# Fitting a nanobody to a Bacillus recombinase family protein

This site on a recombinase family protein from Bacillus poses a mixed chemical problem. A helix carries acidic groups close to aromatic and aliphatic ones, and neighboring strands add hydroxyl groups and an arginine. A nanobody must cover the nonpolar surface while compensating the polar groups for the water they lose.

Target sequence: MELKDKIKRVAIYLRKSRNNEGEETEETLAKHRKRLLDIAEKNNWESKLFQEVGSSMDENRPEYQKMIYEIKENLFDAVLSVNLARVTRDDAETPKFMSLLRQEDVLFITNSERIYDLEIQEDWQALKFTGFVK

Starting nanobody: EVQLVESGGGVVQPGRSLRLSCAASGFTFSLYGMHWVRQAPGKGLEWIGNILGRGITDYNPSLKSLVTISRDDSTNTLYLQMNSLRAEDTAIYYCARNLVFGNYFYDDYELSWGKGTLVTVSS

Folding the sequences together gives this model.
Amino acid sequence: MELKDKIKRVAIYLRKSRNNEGEETEETLAKHRKRLLDIAEKNNWESKLFQEVGSSMDENRPEYQKMIYEIKENLFDAVLSVNLARVTRDDAETPKFMSLLRQEDVLFITNSERIYDLEIQEDWQALKFTGFVK
Amino acid sequence: EVQLVESGGGVVQPGRSLRLSCAASGFTFSLYGMHWVRQAPGKGLEWIGNILGRGITDYNPSLKSLVTISRDDSTNTLYLQMNSLRAEDTAIYYCARNLVFGNYFYDDYELSWGKGTLVTVSS
């Protein structure tokens, strides 16, 4: 049985990022949103969008906090995002987020459609590695 | 001692293809996932993708159509195939071994990187 066949409910997390050329445009954000929603639709997953509004410099991240709360309420089988760097902000937050996903049996999915199972040490190591680079 | 040595870089014209190699020694290569990362002049590190010890690959979506990662466990060699090269692909390309954790709390880890190979895409 493939891992993707176990997934029914997906939390989609979306925010703008910042690179050396500045903050992402609304057009780029919309392309990411469409990609992530299309992945969920293609797989017949129920999805809930947690999209941050405003500047990538805003430290409040209310949608992140809401998503974390709902993960703890066992409402999702997976989190889907562009990559881990779009979800967690620093080295202190990343292991807490990953530990929460492992604890709640929640998978992590990138917009490449790669599914990371954090019960598998090699997947944990690989996903964490991506957090060190953009 | 873990050693990773990249090769195959050089000057190449836009639109051409290039294959980079990473020779690994000092560890049991087949048991570890491997990553490719690059750094363009004046920019931060950019993750290209990986191939795990169990053979599964993942790629940076912005690069997915341009790159392919493979490995040959019999020769301890990691490969990066790059197609349709553009000037923006000019960078130092590094291979890296997947993280190795030294404790149960996952807060002590080892990163092993090569010295990199320069790719310059220029007409």

Residues are numbered sequentially along each chain, without an antibody scheme, and belong to the nanobody unless assigned to the target. All structures and binding effects here are computed and await experimental testing. Each trial mutates the parent sequence, meaning the best design so far.

## 1. p.Gly33Lys

One would expect the p.Gly33Lys variant to bind far more weakly than the parent sequence. Gly33, in CDR1, hydrogen bonds through its backbone to target Glu122, whereas the variant cannot be placed reliably on the target. A long, charged side chain may fit poorly here despite the nearby acid.

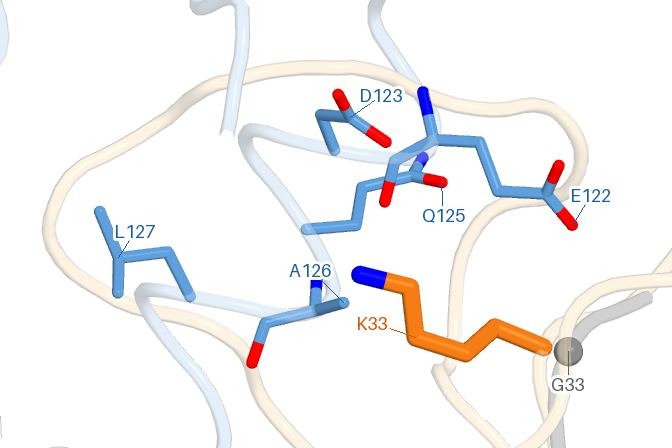
The p.Gly33Lys variant is overlaid on the earlier pose, with the old residue gray, the new one orange, and target residues including Glu122 and Ala126 blue. These views use one predicted model apiece and draw its polar contacts as dashes; a bond that most other predictions lack is treated as absent in the text.

## 2. p.Leu111Trp

The mutation p.Leu111Trp is predicted to impair binding severely. Leu111, in CDR3, rests against target Phe129 and Phe132, and with tryptophan no credible complex emerges. The indole is plausibly too bulky to nestle against these rings.

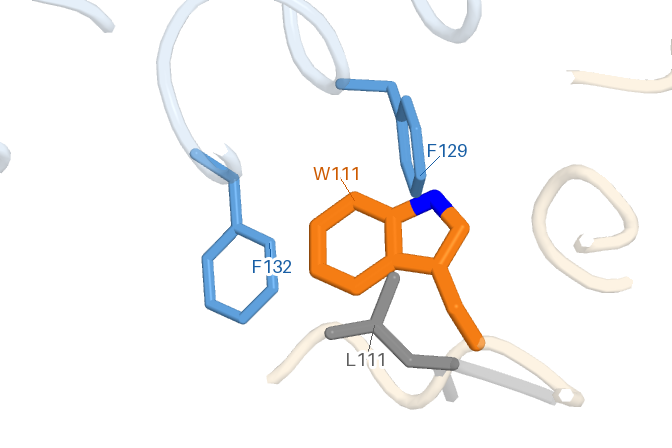
The site of p.Leu111Trp is shown with target Phe129 and Phe132.

## 3. p.Leu52Asn + p.Leu99Lys

Per the model, p.Leu52Asn + p.Leu99Lys probably lowers affinity. In the parent sequence, CDR2 Leu52 lies against target Glu122, while CDR3 Leu99 meets target Lys128 and Phe129 and bonds through its backbone to target Gln125. The variant docks differently, with Asn52 disengaged and Lys99 forming a salt bridge to target Glu41. A new ion pair need not repay the contacts it replaces.

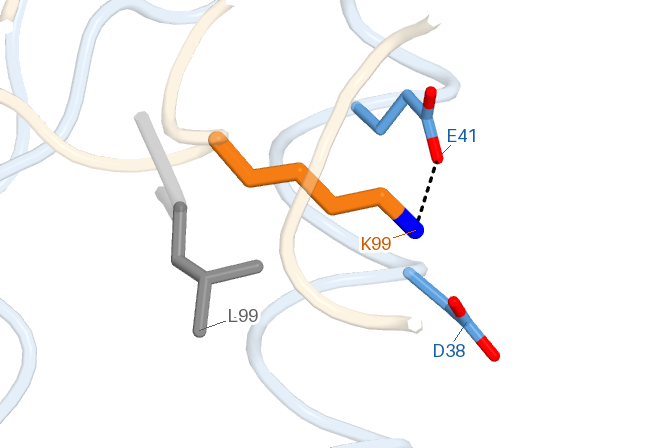
The mutation p.Leu99Lys appears near target Asp38 and Glu41, with the old binder overlaid on the new pose.

## 4. p.Leu52Asn

One would expect p.Leu52Asn alone to tighten binding, and it enters the parent sequence. Where leucine pressed against target Glu122, asparagine only grazes target Arg114 and Glu122. New hydrogen bonds join Asn50 to target Tyr116, the Ile56 backbone to target Arg114, and Asp58 to target Thr110. Arg54 also escapes the like charge of target Arg114, although the Lys43 salt bridge to target Glu21 and the Gly53 backbone bond to target Glu122 disappear.

A polar residue seems to suit these charged surroundings, letting CDR2 settle against the strands. The result also implicates Lys99 in the preceding loss.

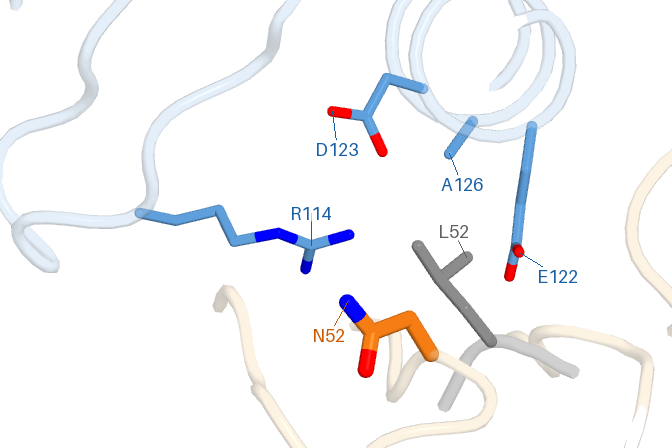
The site of p.Leu52Asn is shown with target Arg114, Glu122, Asp123 and Ala126.

## 5. p.His35Tyr + p.Tyr106Ala

The pair p.His35Tyr + p.Tyr106Ala is predicted to impair binding greatly. His35, in CDR1, sits against target Ala126 and Phe129, while CDR3 Tyr106 has no lasting partner. The variant finds no dependable orientation. Crowding at position 35 is a reasonable suspicion, but neither mutation is isolated.

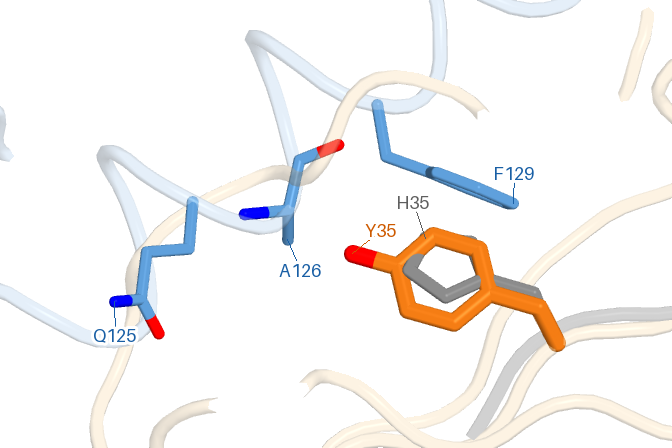
The mutation p.His35Tyr is overlaid on the earlier pose beside target Gln125, Ala126 and Phe129.

## 6. p.Leu31Val + p.Tyr32Trp

Per the model, p.Leu31Val + p.Tyr32Trp probably lowers affinity sharply. Both original CDR1 residues merely brush target Glu122, yet the variant's placement becomes uncertain. Such faint contacts do not explain the loss.

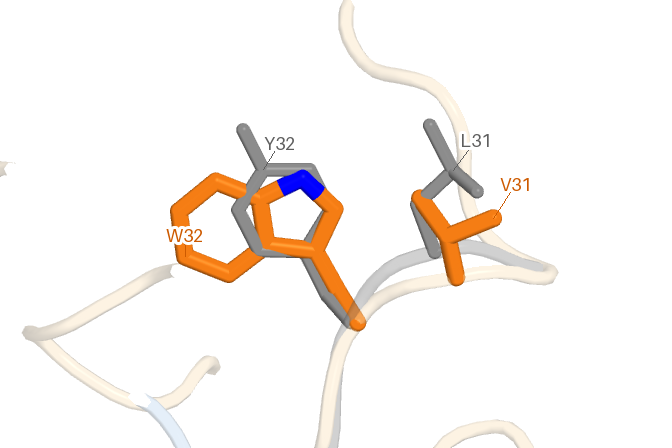
The mutations p.Leu31Val + p.Tyr32Trp are overlaid on the earlier pose, with no target residue near enough to draw.

## 7. p.Asn50Thr + p.Tyr59Leu

One would expect the p.Asn50Thr + p.Tyr59Leu variant to bind much more weakly. In CDR2, Asn50 hydrogen bonds to target Arg114 and Tyr116, and Tyr59 skims target Ser112. No reliable complex is obtained after mutation. Threonine may fail to reproduce the amide's bonding geometry, though Leu59 could also contribute.

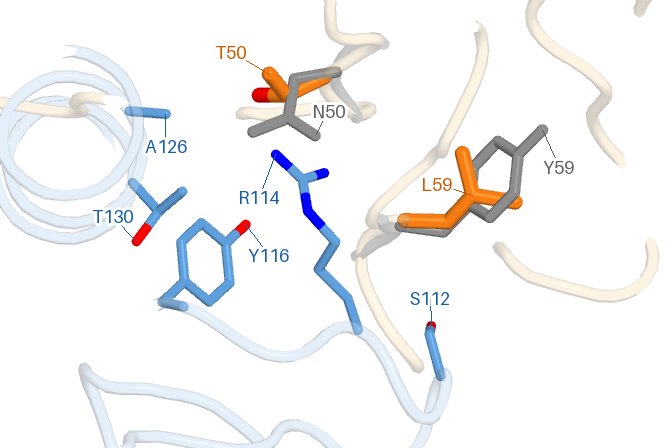
The mutations p.Asn50Thr + p.Tyr59Leu are overlaid on the earlier pose near target Ser112, Arg114 and Tyr116.

## 8. p.Asn98Glu

The mutation p.Asn98Glu is predicted to impair binding severely. Asn98, in CDR3, hydrogen bonds to the backbone of target Glu122 and Ala126 and lies against target Gln125 and Ala126. Glutamate keeps only the packing with target Ala126. Elsewhere, Leu99 gains a backbone bond to target Gln125, but Ile56 loses its bond to target Arg114 and Val37 leaves target Val133. The likely cause is that a carboxylate, unlike an amide, cannot donate hydrogen bonds to backbone carbonyls.

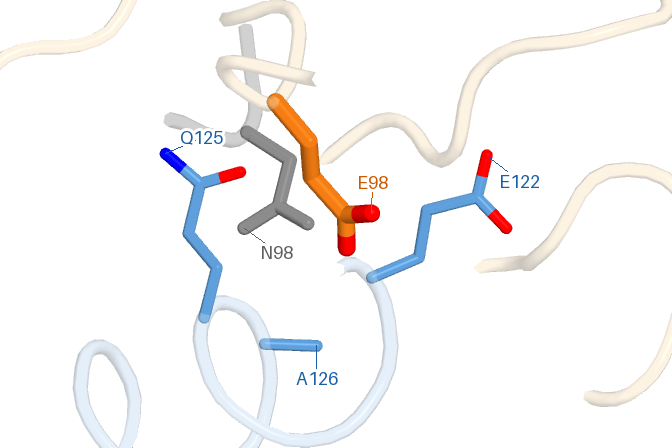
The site of p.Asn98Glu is shown with target Glu122, Gln125 and Ala126.

## 9. p.Asp58Leu + p.Phe101Ser

Per the model, p.Asp58Leu + p.Phe101Ser probably lowers affinity greatly. Asp58, in CDR2, hydrogen bonds to target Thr110, Ser112 and Tyr116, a role leucine cannot fill. The nanobody reorients, bringing Leu58 against target Gln121 and Glu122, while CDR3 position 101 loses its light contact with target Gln121 and Gln125. The broken polar network is the likelier cause, although the two effects are not separated.

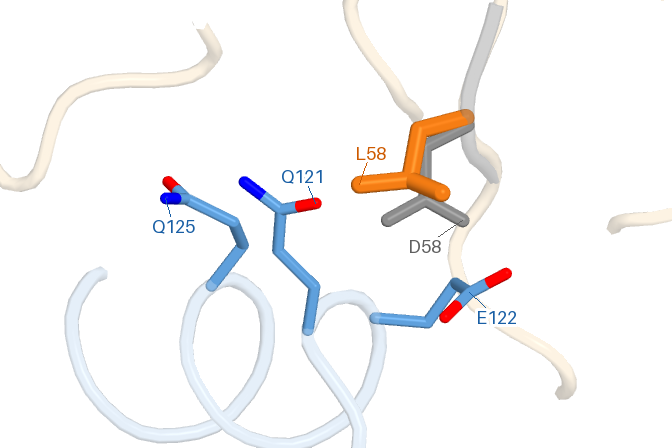
The mutation p.Asp58Leu appears near target Gln121, Glu122 and Gln125, with the old binder overlaid on the new pose.

## 10. p.Thr57Tyr + p.Tyr106Glu

One would expect the p.Thr57Tyr + p.Tyr106Glu variant to bind more weakly. In CDR2, Thr57 grazes target Arg114, and tyrosine adds only a glancing contact with target Ser112. Position 106 has no stable partner before or after, so the contacts leave the decline unexplained.

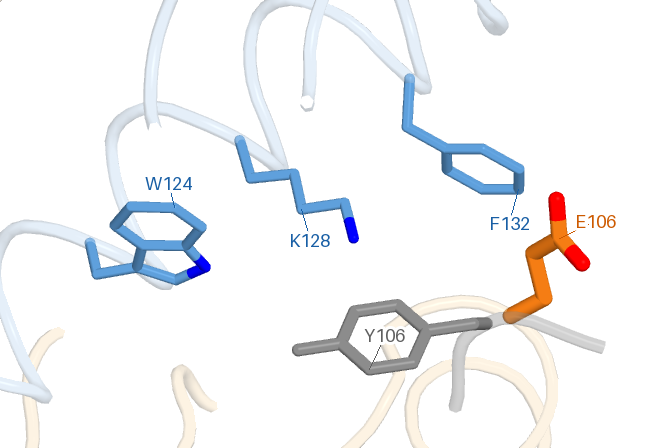
The site of p.Tyr106Glu is shown with target Trp124, Lys128 and Phe132.

## 11. p.Asn50Tyr + p.Phe101Ser

The pair p.Asn50Tyr + p.Phe101Ser is predicted to weaken binding drastically, and it yields no trustworthy arrangement. A large ring may not fit where Asn50 bonds to target Arg114 and Tyr116. However, Ser101 again accompanies a large loss, so the lightly engaged Phe101 may matter too.

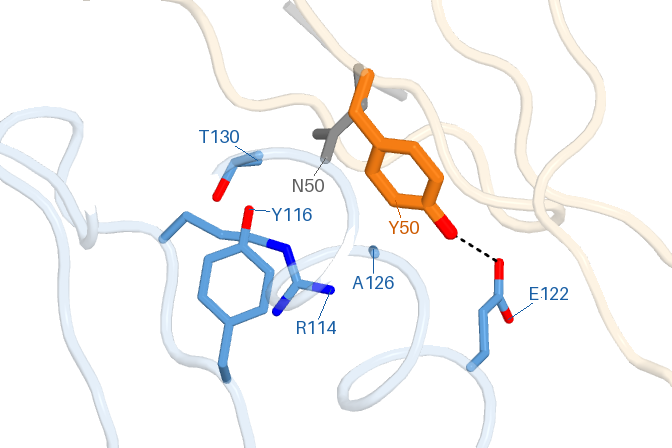
The site of p.Asn50Tyr is shown with target residues including Arg114, Tyr116 and Thr130.

## 12. p.His35Trp + p.Tyr109Ile

Per the model, p.His35Trp + p.Tyr109Ile probably lowers affinity steeply. His35 contacts target Ala126 and Phe129, and CDR3 Tyr109 leans on target Phe132, but the variant has no well-defined binding mode. This again suggests limited room at position 35, although the second mutation clouds the inference.

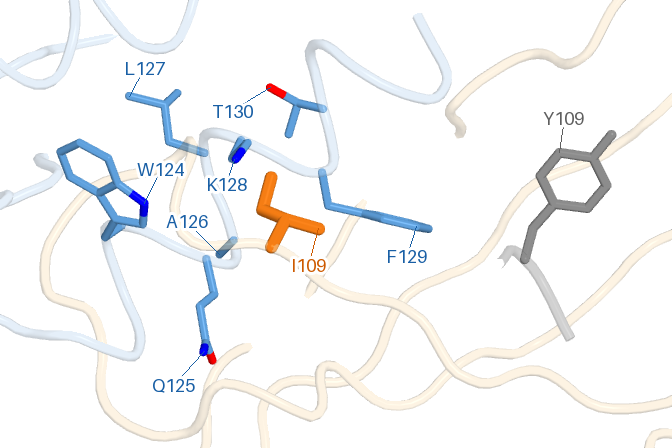
The mutation p.Tyr109Ile is overlaid on the earlier pose beside target Trp124 through Thr130.

## 13. p.Thr57Ala + p.Tyr106Gly

One would expect the p.Thr57Ala + p.Tyr106Gly variant to bind more tightly, and it becomes the parent sequence. Direct contacts change little: position 57 now brushes target Ser112 as well as Arg114, and the previously unengaged position 106 just reaches target Trp124. Glycine may let CDR3 adopt a better shape, but alanine could share the credit.

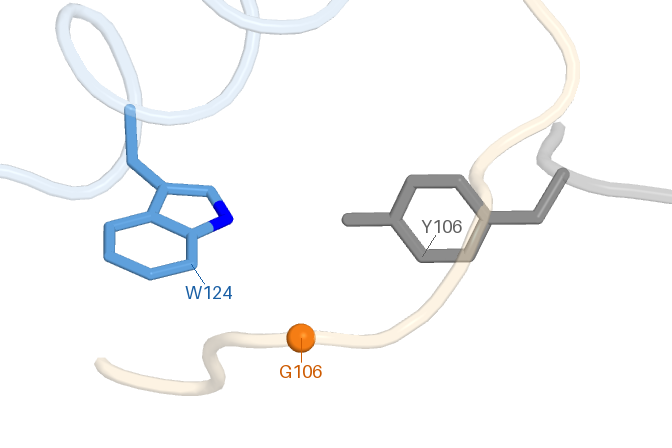
The mutation p.Tyr106Gly appears near target Trp124, with the old binder overlaid on the new pose.

## 14. p.Phe105Ser

The mutation p.Phe105Ser is predicted to impair binding. Phe105, in CDR3, nestles among target Arg102, Glu119, Ile120, Gln121 and Trp124, and serine holds none of these contacts. Tyr104 comes to rest against target Arg102, but apparently cannot replace the broad surface that the phenyl ring covered.

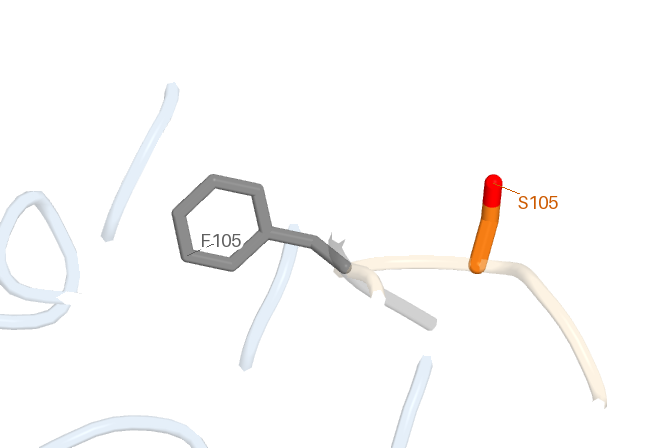
The mutation p.Phe105Ser appears with the old binder overlaid on the new pose and no target residue near enough to draw.

## 15. p.Gly33Ile + p.Asp108Gly

Per the model, p.Gly33Ile + p.Asp108Gly probably boosts affinity, and both mutations are carried forward. Ile33 keeps the backbone bond to target Glu122 and adds packing against target Glu122 and Ala126. A compact, branched hydrocarbon may fill space that lysine could not use. Position 108, in CDR3, has no persistent contact in either form, but its altered charge or flexibility could also help.

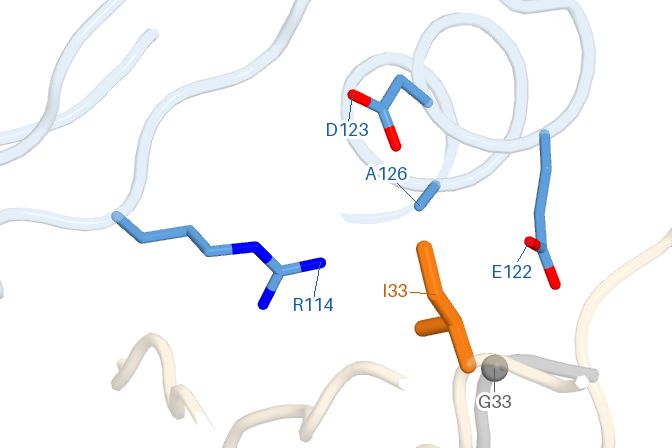
The site of p.Gly33Ile is shown with target Arg114, Glu122, Asp123 and Ala126.

## 16. p.Ile33Met + p.Tyr59Phe

One would expect the p.Ile33Met + p.Tyr59Phe variant to bind far more weakly. Met33 retains the contacts of isoleucine and reaches target Arg114, and Tyr109 gains contact with target Phe129. Meanwhile, the backbone bond that Tyr59 now makes to target Ser112 fades to a slight touch with phenylalanine. That lost bond, or the cost of ordering a flexible methionine, may outweigh the added packing.

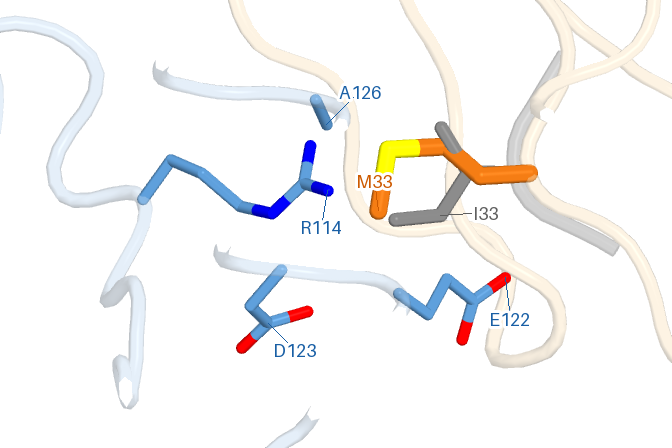
The site of p.Ile33Met is shown with target Arg114, Glu122, Asp123 and Ala126.

## What the target asks of a binder

The best design is that of trial 15, carrying p.Gly33Ile + p.Leu52Asn + p.Thr57Ala + p.Tyr106Gly + p.Asp108Gly. It is predicted to bind far better than the starting nanobody, through a confidently modelled interface.

Final nanobody: EVQLVESGGGVVQPGRSLRLSCAASGFTFSLYIMHWVRQAPGKGLEWIGNINGRGIADYNPSLKSLVTISRDDSTNTLYLQMNSLRAEDTAIYYCARNLVFGNYFGDGYELSWGKGTLVTVSS

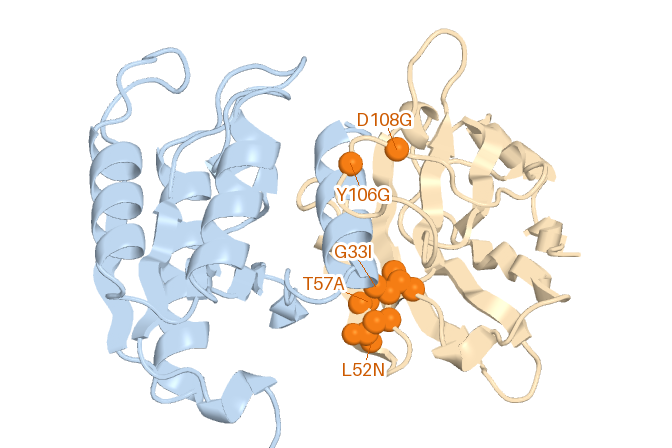
The final complex shows the target in pale blue and the binder in pale orange, with side chains that differ from the start as orange spheres.

Against the target's helical face, the predictions favor closely sized packing groups. Ile33 and His35 cover target Ala126, while His35, Leu111 and framework Val37, Trp47 and Trp113 surround target Phe129. The aromatic Phe105 meets target Arg102 and Trp124. Alongside this packing, the Asn98 amide bonds to the target backbone and Asp107 pairs with target Lys128.

Toward the strands, the predictions favor short polar side chains at positions 50, 52 and 58, facing target Thr110, Ser112, Arg114 and Tyr116, with backbone bonds from Ile56 and Tyr59. Small residues at 57, 106 and 108 are also favored, though they, like Ile33, were tested only in pairs.

The predictions argue against lysine at 33 or 99, glutamate at 98, serine at 105 and tryptophan at 111. On the weaker evidence of paired mutations, they also discourage methionine at 33, larger rings at 35, and replacement of Asn50, Asp58 or Tyr59.